Side-chain replacements in a minibinder against a DUF2087 protein

The target is a DUF2087 domain-containing protein from Bacilli.

Target sequence: MDKIVERFMKDDKIQTIPRKEKDKIALLQYLCREFEIGHAYSEKEVNRILKRFYNDFAILRRYLVDYQLLQRDLEGKWYELAQSHHDDETSTVE

Starting binder sequence: NLKEKIEKVMLEIVKDFEKNKEKYSEIMEFPNEILYRATREVDGEEYTFSFFYGKDGKEYDIEAYSDDTDKFFELYLYYDENGELKIYYFRDAQ

The two are predicted to dock like this:
Amino acid sequence: MDKIVERFMKDDKIQTIPRKEKDKIALLQYLCREFEIGHAYSEKEVNRILKRFYNDFAILRRYLVDYQLLQRDLEGKWYELAQSHHDDETSTVE
Amino acid sequence: NLKEKIEKVMLEIVKDFEKNKEKYSEIMEFPNEILYRATREVDGEEYTFSFFYGKDGKEYDIEAYSDDTDKFFELYLYYDENGELKIYYFRDAQ
């Protein structure tokens, strides 16, 4: 059992956004399991995925982008999981 | 036409916010922006406008969403070097 799920979720719904930044990031990282590495998602697809967990999906999407867990293009057309290109062009560690 | 009406409403909300900031409550604080909200009816549909105001005071990212029809729009605004508010992009969800 994931401790973040036990503390902050019930029946796949986030009950409370964590107040502590490390808990917040851990919850957001758990949600990243729904996204495939290297797959480009439309905003509608991202919103649909996130709405499963929290009715106010805009809050979740903003946190994911601001904490650099998702990246989006300049016009916000496409979203991707950000793990491969976070800080360094050599971070493509396979 | 709906897209143009939504854009106009988003710009009006920004103007209202700038004149009447004290009437808006902070919904949530993010690493780089603060979320505020307004509700308006457009073409007989109620839209929630979530605007993420940059903590540097130089940009807005505004999202309009109708829960009834699942329609989504985004407007990104920034202040240029002359202090004029410019549109970086405006789009609907694809």

All structures and binding outcomes described here are computed, and none is measured.

1. Problem: How does E33M+E63D+F72Y, in binder strands 2, 4 and 5, compare with the starting binder, the first parent sequence? Solution: The variant is a poorer predicted binder and is dropped. It removes one acidic side chain, shortens another and adds a ring hydroxyl, but neither sequence is placed reliably on the target, so contacts cannot explain the decline.

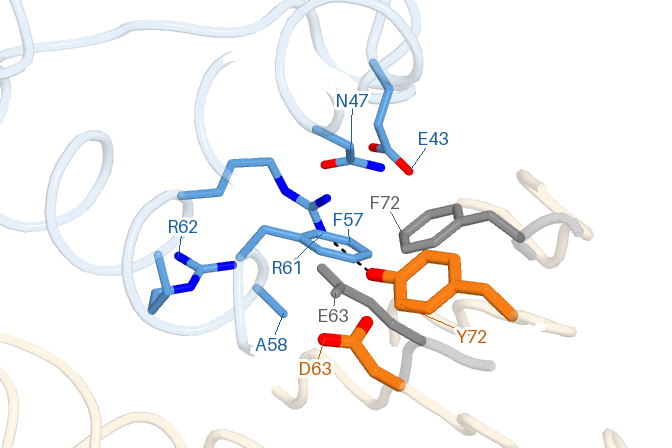
F72Y and E63D are shown with target Glu43, Asn47 and Arg61, with old side chains gray, new ones orange and target residues blue. These views use one predicted model apiece and draw its polar contacts as dashes; only those that persist from model to model count as bonds in the text.

2. Problem: What does G54S do in strand 3? Solution: Predicted binding is about the same, and the parent sequence stays. With or without the small polar side chain, the binder's position on the target is uncertain.

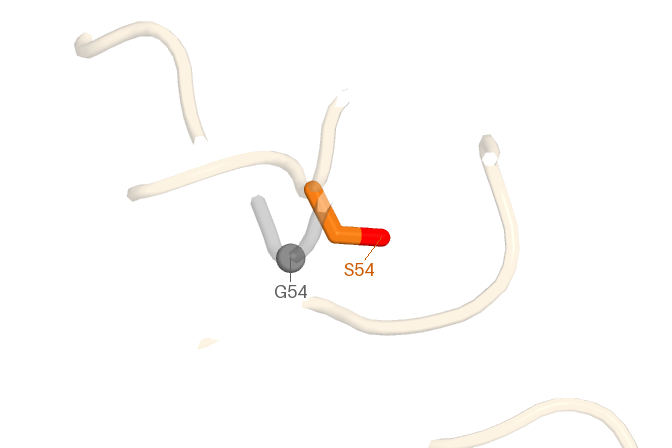
G54S is shown, with no target residue near enough to draw.

3. Problem: What follows from E33W+Y89I+R91Y, in strands 2 and 6? Solution: The result is a poorer predicted binder, which is discarded. Two charged side chains become aromatic and a tyrosine becomes aliphatic, but there is no dependable binding arrangement to show which change matters.

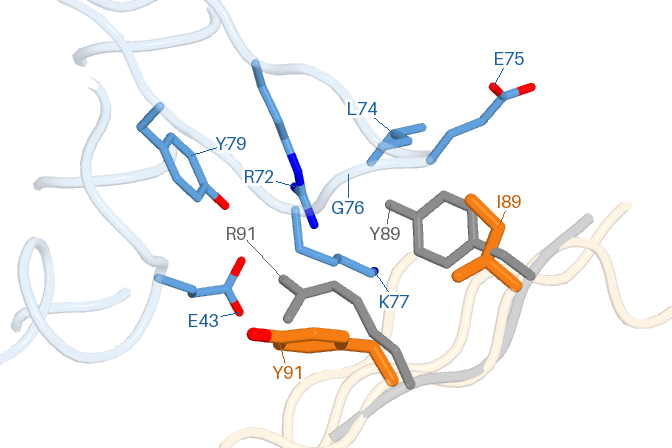
R91Y and Y89I are shown with target Arg72, Glu75 and Lys77.

4. Problem: How does the binder respond to F30Y+Y65D+F72R, in a loop and strands 4 and 5? Solution: It becomes a poorer predicted binder, so the parent sequence stands. Trading two aromatic rings for charges may remove useful packing surface, though the complex is too uncertain to confirm this.

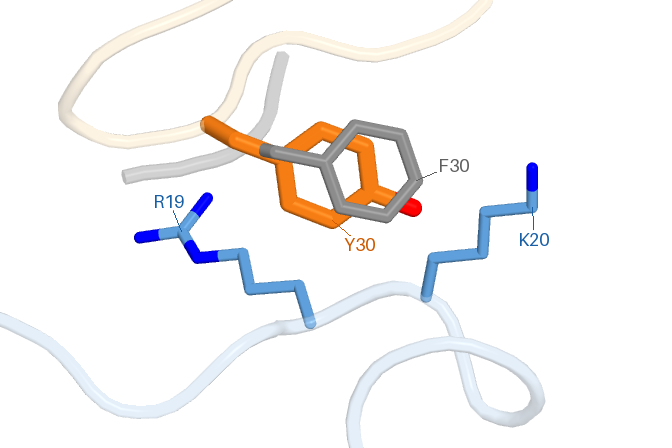
F30Y is shown with target Arg19 and Lys20, with the old binder laid onto the new pose.

5. Problem: What is the effect of F52P+Y89R+R91A, in strands 3 and 6? Solution: This variant is a poorer predicted binder and is set aside. Proline lacks the backbone hydrogen used in strand pairing and may disturb the sheet, but it is not tested alone, and no trustworthy contacts are available.

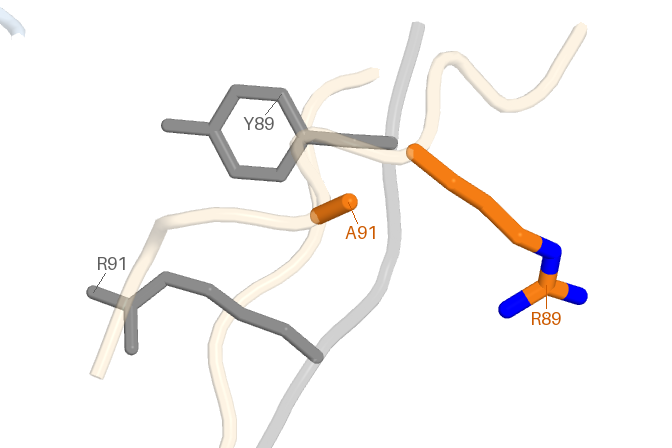
R91A and Y89R are shown with the old binder laid onto the new pose and no target residue within drawing range.

6. Problem: How does E29R+Y89H, in strands 1 and 6, fare? Solution: It makes an equally matched predicted binder and is not kept. Reversing a charge and exchanging a ring still leave the binder without a well-defined place on the target.

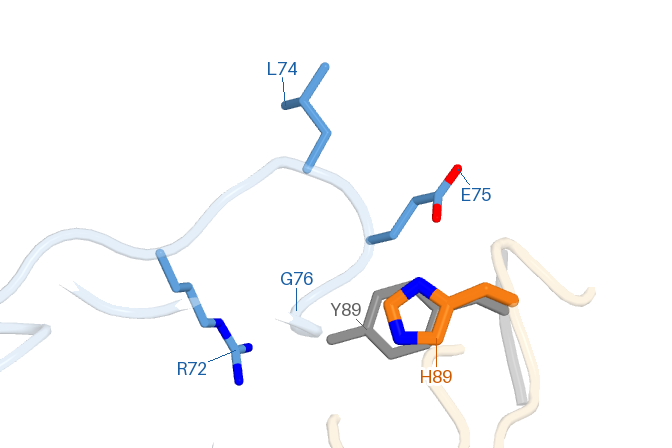
Y89H is shown with target Arg72, Leu74 and Glu75.

7. Problem: What comes of M28E+Y88K, in strands 1 and 6? Solution: The variant is a better predicted binder and becomes the parent sequence. The binder now has a well-defined position, with its Glu28 resting against target Ile59 and Tyr63 and hydrogen bonding to that tyrosine. Binder Lys88 makes no consistent target contact. Glutamate plausibly suits this spot by offering both a carbon stem and a polar tip, although an indirect contribution from Y88K cannot be excluded.

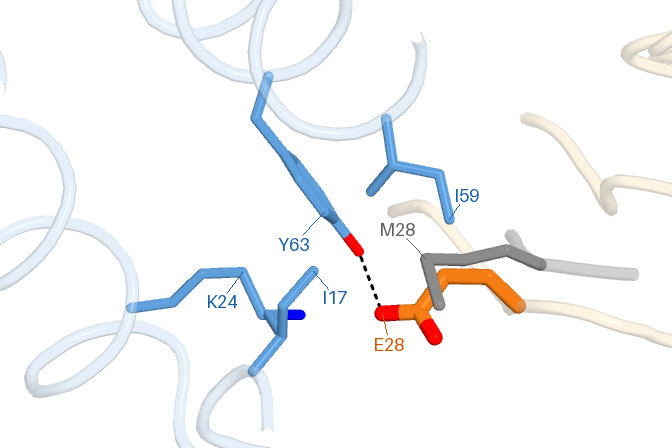
M28E is shown with target Lys24, Ile59 and Tyr63.

8. Problem: What does F72Y do by itself in strand 5? Solution: It leaves predicted binding essentially unchanged and is not adopted. Binder Phe72 lies against target Glu43 and Arg61, whereas tyrosine hydrogen bonds to both and keeps the packing with Glu43. The new bonds may only repay the cost of taking polar groups out of water.

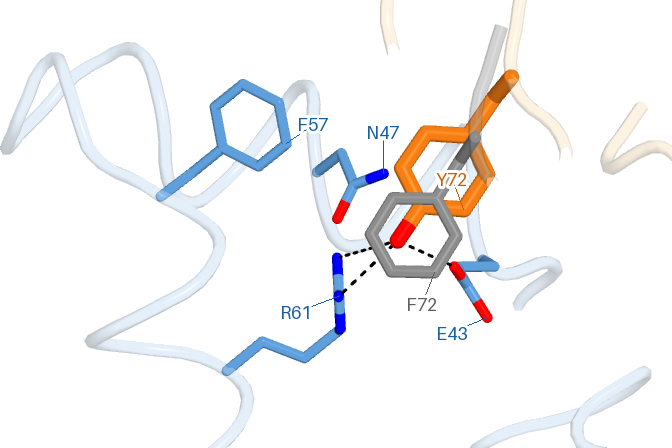
F72Y is shown with target Glu43, Asn47, Phe57 and Arg61.

9. Problem: How does R37Y, in strand 2, compare with the parent sequence? Solution: It gives a poorer predicted binder, so arginine stays. Binder Arg37 forms a salt bridge with target Asp56, which a neutral tyrosine cannot do, and the variant no longer docks reliably. This charge pair probably helps hold the binder in place.

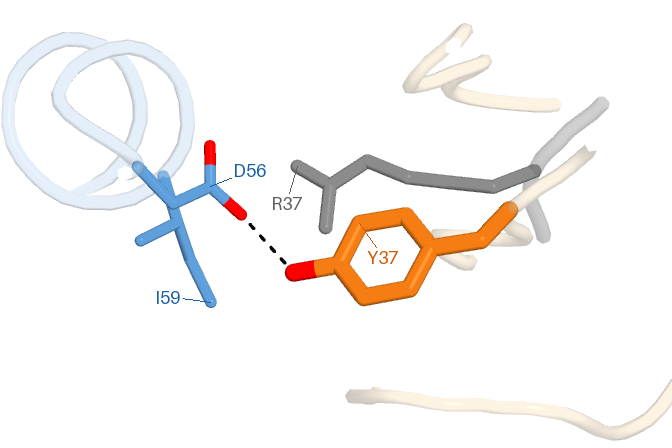
R37Y is shown with target Asp56 and Ile59.

10. Problem: What happens with E29K+Y65D+A93V, in strands 1 and 4 and the terminal loop? Solution: A poorer predicted binder results and is discarded. In the parent sequence, Tyr65 packs against target Phe57, while binder Glu29 and Ala93 only graze the target. The variant loses its defined position altogether. Exchanging an aromatic contact for a short acid is a plausible cause, but Y65D is not isolated.

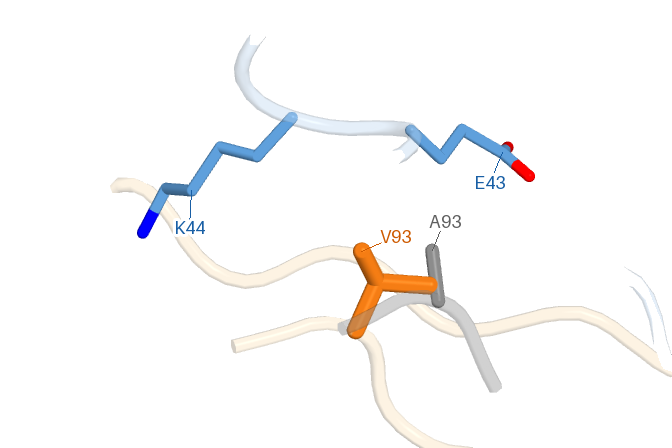
A93V is shown with target Glu43 and Lys44.

11. Problem: What is the effect of E74T in strand 5? Solution: This is a better predicted binder, and the replacement is carried forward. Binder Glu74 gives up a salt bridge with target Arg72, and threonine merely brushes target Glu43. However, binder Asp61 takes over the bridge, and binder Arg91 no longer sits near the like charge of target Arg72. Binder Tyr65 also gains a hydrogen bond to target Lys51, and binder Tyr89 settles against target Glu75. A small neutral side chain may let the surrounding interface fit more comfortably.

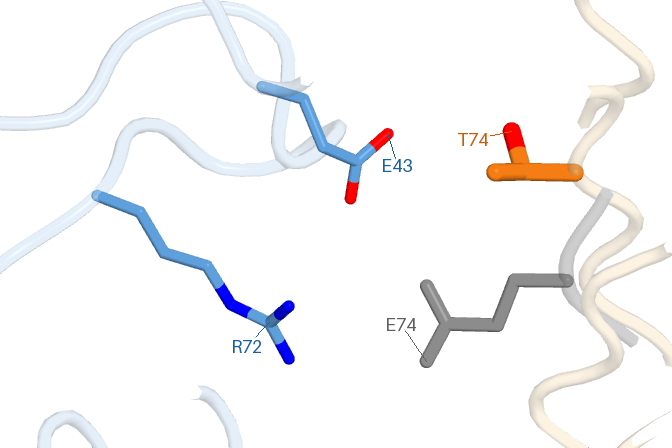
E74T is shown with target Glu43 and Arg72.

12. Problem: How does F52Y, in strand 3, fare? Solution: The variant is a poorer predicted binder, and phenylalanine is retained. Binder Phe52 rests on target Ala58 and Arg62. Tyrosine keeps the arginine contact but exchanges packing on the alanine for a hydrogen bond to its backbone. This patch of helix seems to prefer a plain nonpolar ring, perhaps because a hydroxyl is costly to bury.

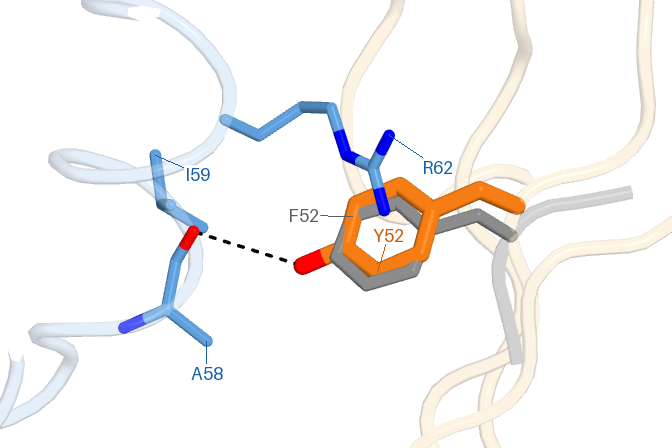
F52Y is shown with target Ala58, Ile59 and Arg62.

13. Problem: What follows from E33T in strand 2? Solution: Predicted binding hardly moves, and the parent sequence stays. Binder Glu33 packs against target Arg62 and forms a salt bridge with it, but also lies near the negative target Asp66. Threonine gives up both attraction and repulsion, while binder Pro31 gains packing with target Asp66 and Tyr67. These changes may roughly cancel.

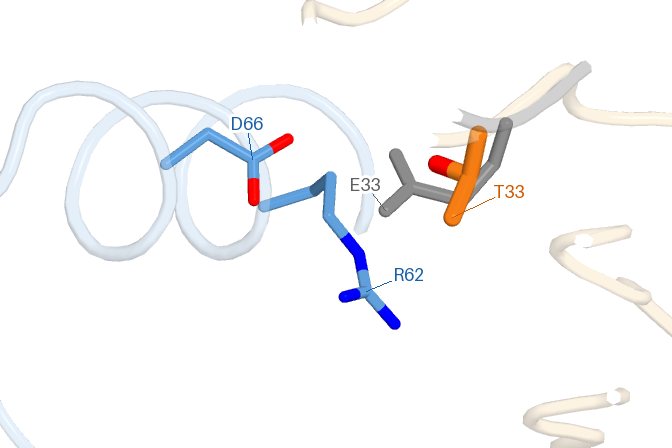
E33T is shown with target Arg62 and Asp66.

14. Problem: What does A93W do in the terminal loop? Solution: It yields a better predicted binder, the new parent sequence. Binder Ala93 scarcely reaches target Glu43 and Lys44, whereas tryptophan spreads across target Ser42, Glu43 and Lys77. Binder Asp70 also gains a backbone hydrogen bond and a salt bridge with target Lys44. The broad ring and these bonds apparently outweigh binder Arg91 losing its salt bridge with target Glu43 and its hydrogen bond to the backbone of target Gly76.

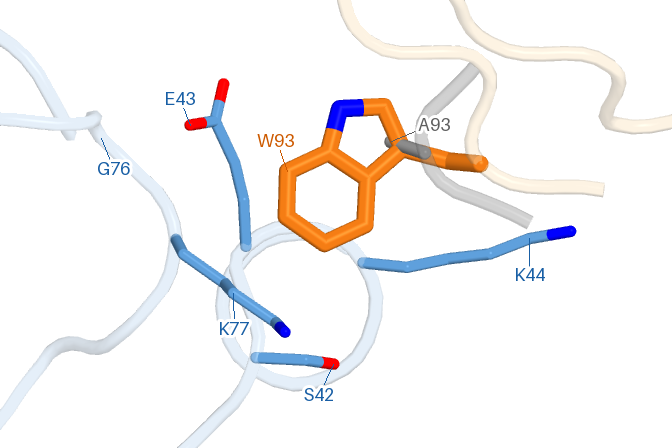
A93W is shown with target Ser42, Glu43, Lys44 and Lys77.

15. Problem: How does the binder respond to F30G+W93A, both in loops? Solution: It becomes a far poorer predicted binder, and neither replacement is kept. Binder Phe30 nestles against target Ile59, Arg62 and Tyr63, while glycine only skims target Tyr63 and Asp66. Binder Ala93 forfeits the tryptophan's packing, and binder Asp70 loses its backbone bond to target Lys44, although binder Arg91 regains its bridge to target Glu43. The drop exceeds the earlier gain from A93W, suggesting that both rings matter.

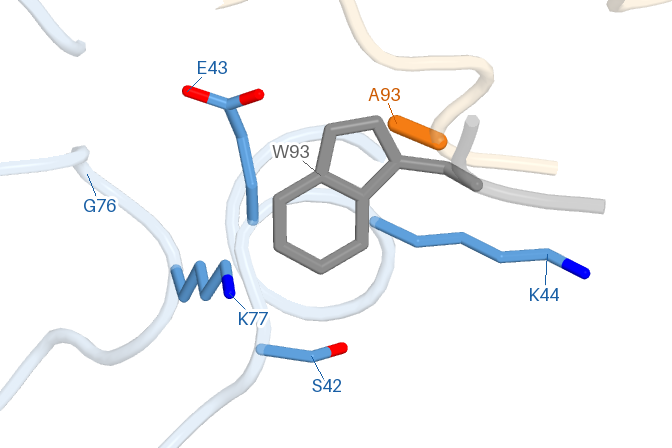
W93A is shown with target Ser42, Glu43, Lys44 and Lys77.

16. Problem: What comes of E33D+F52I+F72M, in strands 2, 3 and 5? Solution: A far poorer predicted binder emerges and is dropped. Binder Asp33 keeps the salt bridge to target Arg62 without the packing, binder Ile52 loses contact with target Ala58, and binder Met72 lies against target Glu43 and Lys44. Binder Tyr65 also stops packing against target Phe57, and binder Asp67 loses its salt bridge to target Lys51. The altered shapes may loosen the wider interface, but no single replacement can be blamed.

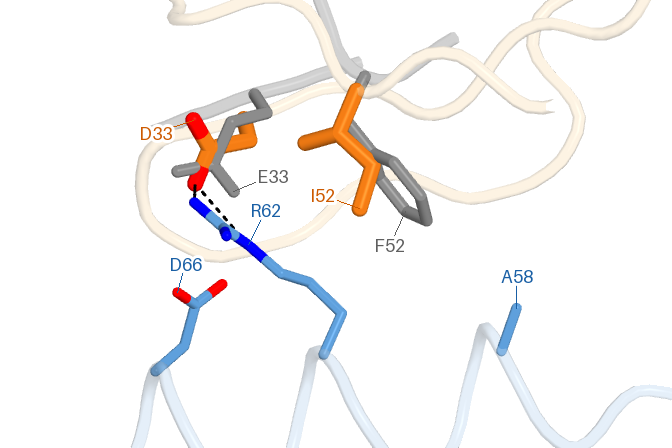
E33D and F52I are shown with target Ala58, Arg62 and Asp66.

17. Problem: What happens with I27V+P31K+F72Y, in strand 1, a loop and strand 5? Solution: The variant is a better predicted binder, and all three replacements are carried forward. Binder positions 27 and 31 remain in marginal contact with target Ile59 and Asp66, respectively. Binder Tyr72 keeps the packing against target Glu43 and adds hydrogen bonds to it and to target Asn47. Hydrogen bonds involving backbone atoms also join binder Tyr89 to target Glu75 and binder Trp93 to target Lys44. Meanwhile, binder Asp61 loses its bridge to target Arg72, and binder Glu33 stops packing against target Arg62 but escapes the like charge of target Asp66. The hydroxyl may help, yet F72Y alone makes little difference in variant 8, so the gain belongs to the combination in this parent sequence.

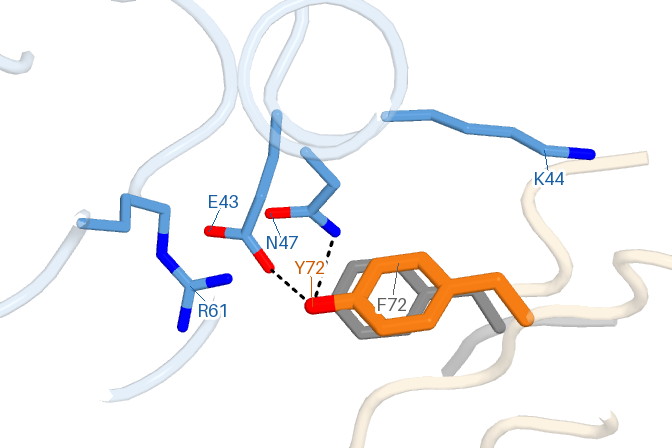
F72Y is shown with target Glu43, Lys44, Asn47 and Arg61.

18. Problem: How does E33T+L75M, in strands 2 and 5, compare with the parent sequence? Solution: It is a comparable predicted binder and is not adopted. Binder Thr33 trades the salt bridge with target Arg62 for a glancing touch, and binder position 75 has no lasting target contact with either side chain. As in variant 13, this bridge appears dispensable.

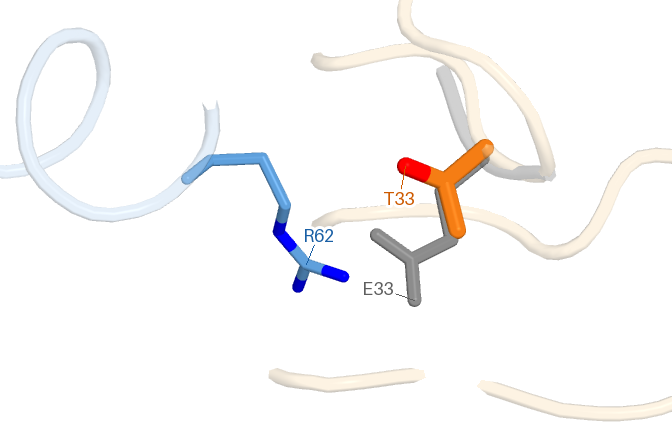
E33T is shown with target Arg62.

The best design overall is variant 17, a far better predicted binder than the start, with a confidently modelled interface. It carries I27V+M28E+P31K+F72Y+E74T+Y88K+A93W.

Final binder sequence: NLKEKIEKVMLEIVKDFEKNKEKYSEVEEFKNEILYRATREVDGEEYTFSFFYGKDGKEYDIEAYSDDTDKYFTLYLYYDENGELKIKYFRDWQ

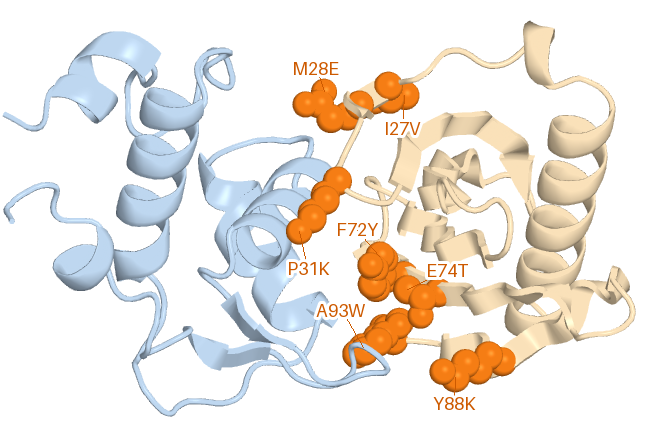
The whole final complex is shown with the target pale blue, the binder pale orange and side chains that differ from the start as orange spheres.

For this target, the predictions favor aromatic packing supported by complementary charges. Binder Phe30, Leu35 and Phe52 supply nonpolar cover for the target helix bearing Ile59, Arg62 and Tyr63, and binder Glu28 adds a hydrogen bond there. Around target Glu43, Lys44 and Asn47, they favor a large ring at binder position 93 and an aromatic one at 72, tyrosine in the best design. Binder Tyr65 offers a ring to target Phe57 and a hydrogen bond to target Lys51.

Among charges, the predictions favor binder Arg37 opposite target Asp56, and a small neutral threonine over glutamate at binder position 74. The modelled interface also pairs binder Glu63 with target Arg61, binder Asp67 with target Lys51, binder Asp70 with target Lys44 and Arg48, and binder Tyr89 and Arg91 with target Glu75, though no variant isolates these contacts.

The predictions argue against a tyrosine at binder position 37 or 52, and against combinations that strip the rings from positions 30, 52, 65, 72 or 93. An added hydrogen bond or salt bridge does not ensure better predicted binding, so each is best judged with the packing and charges around it.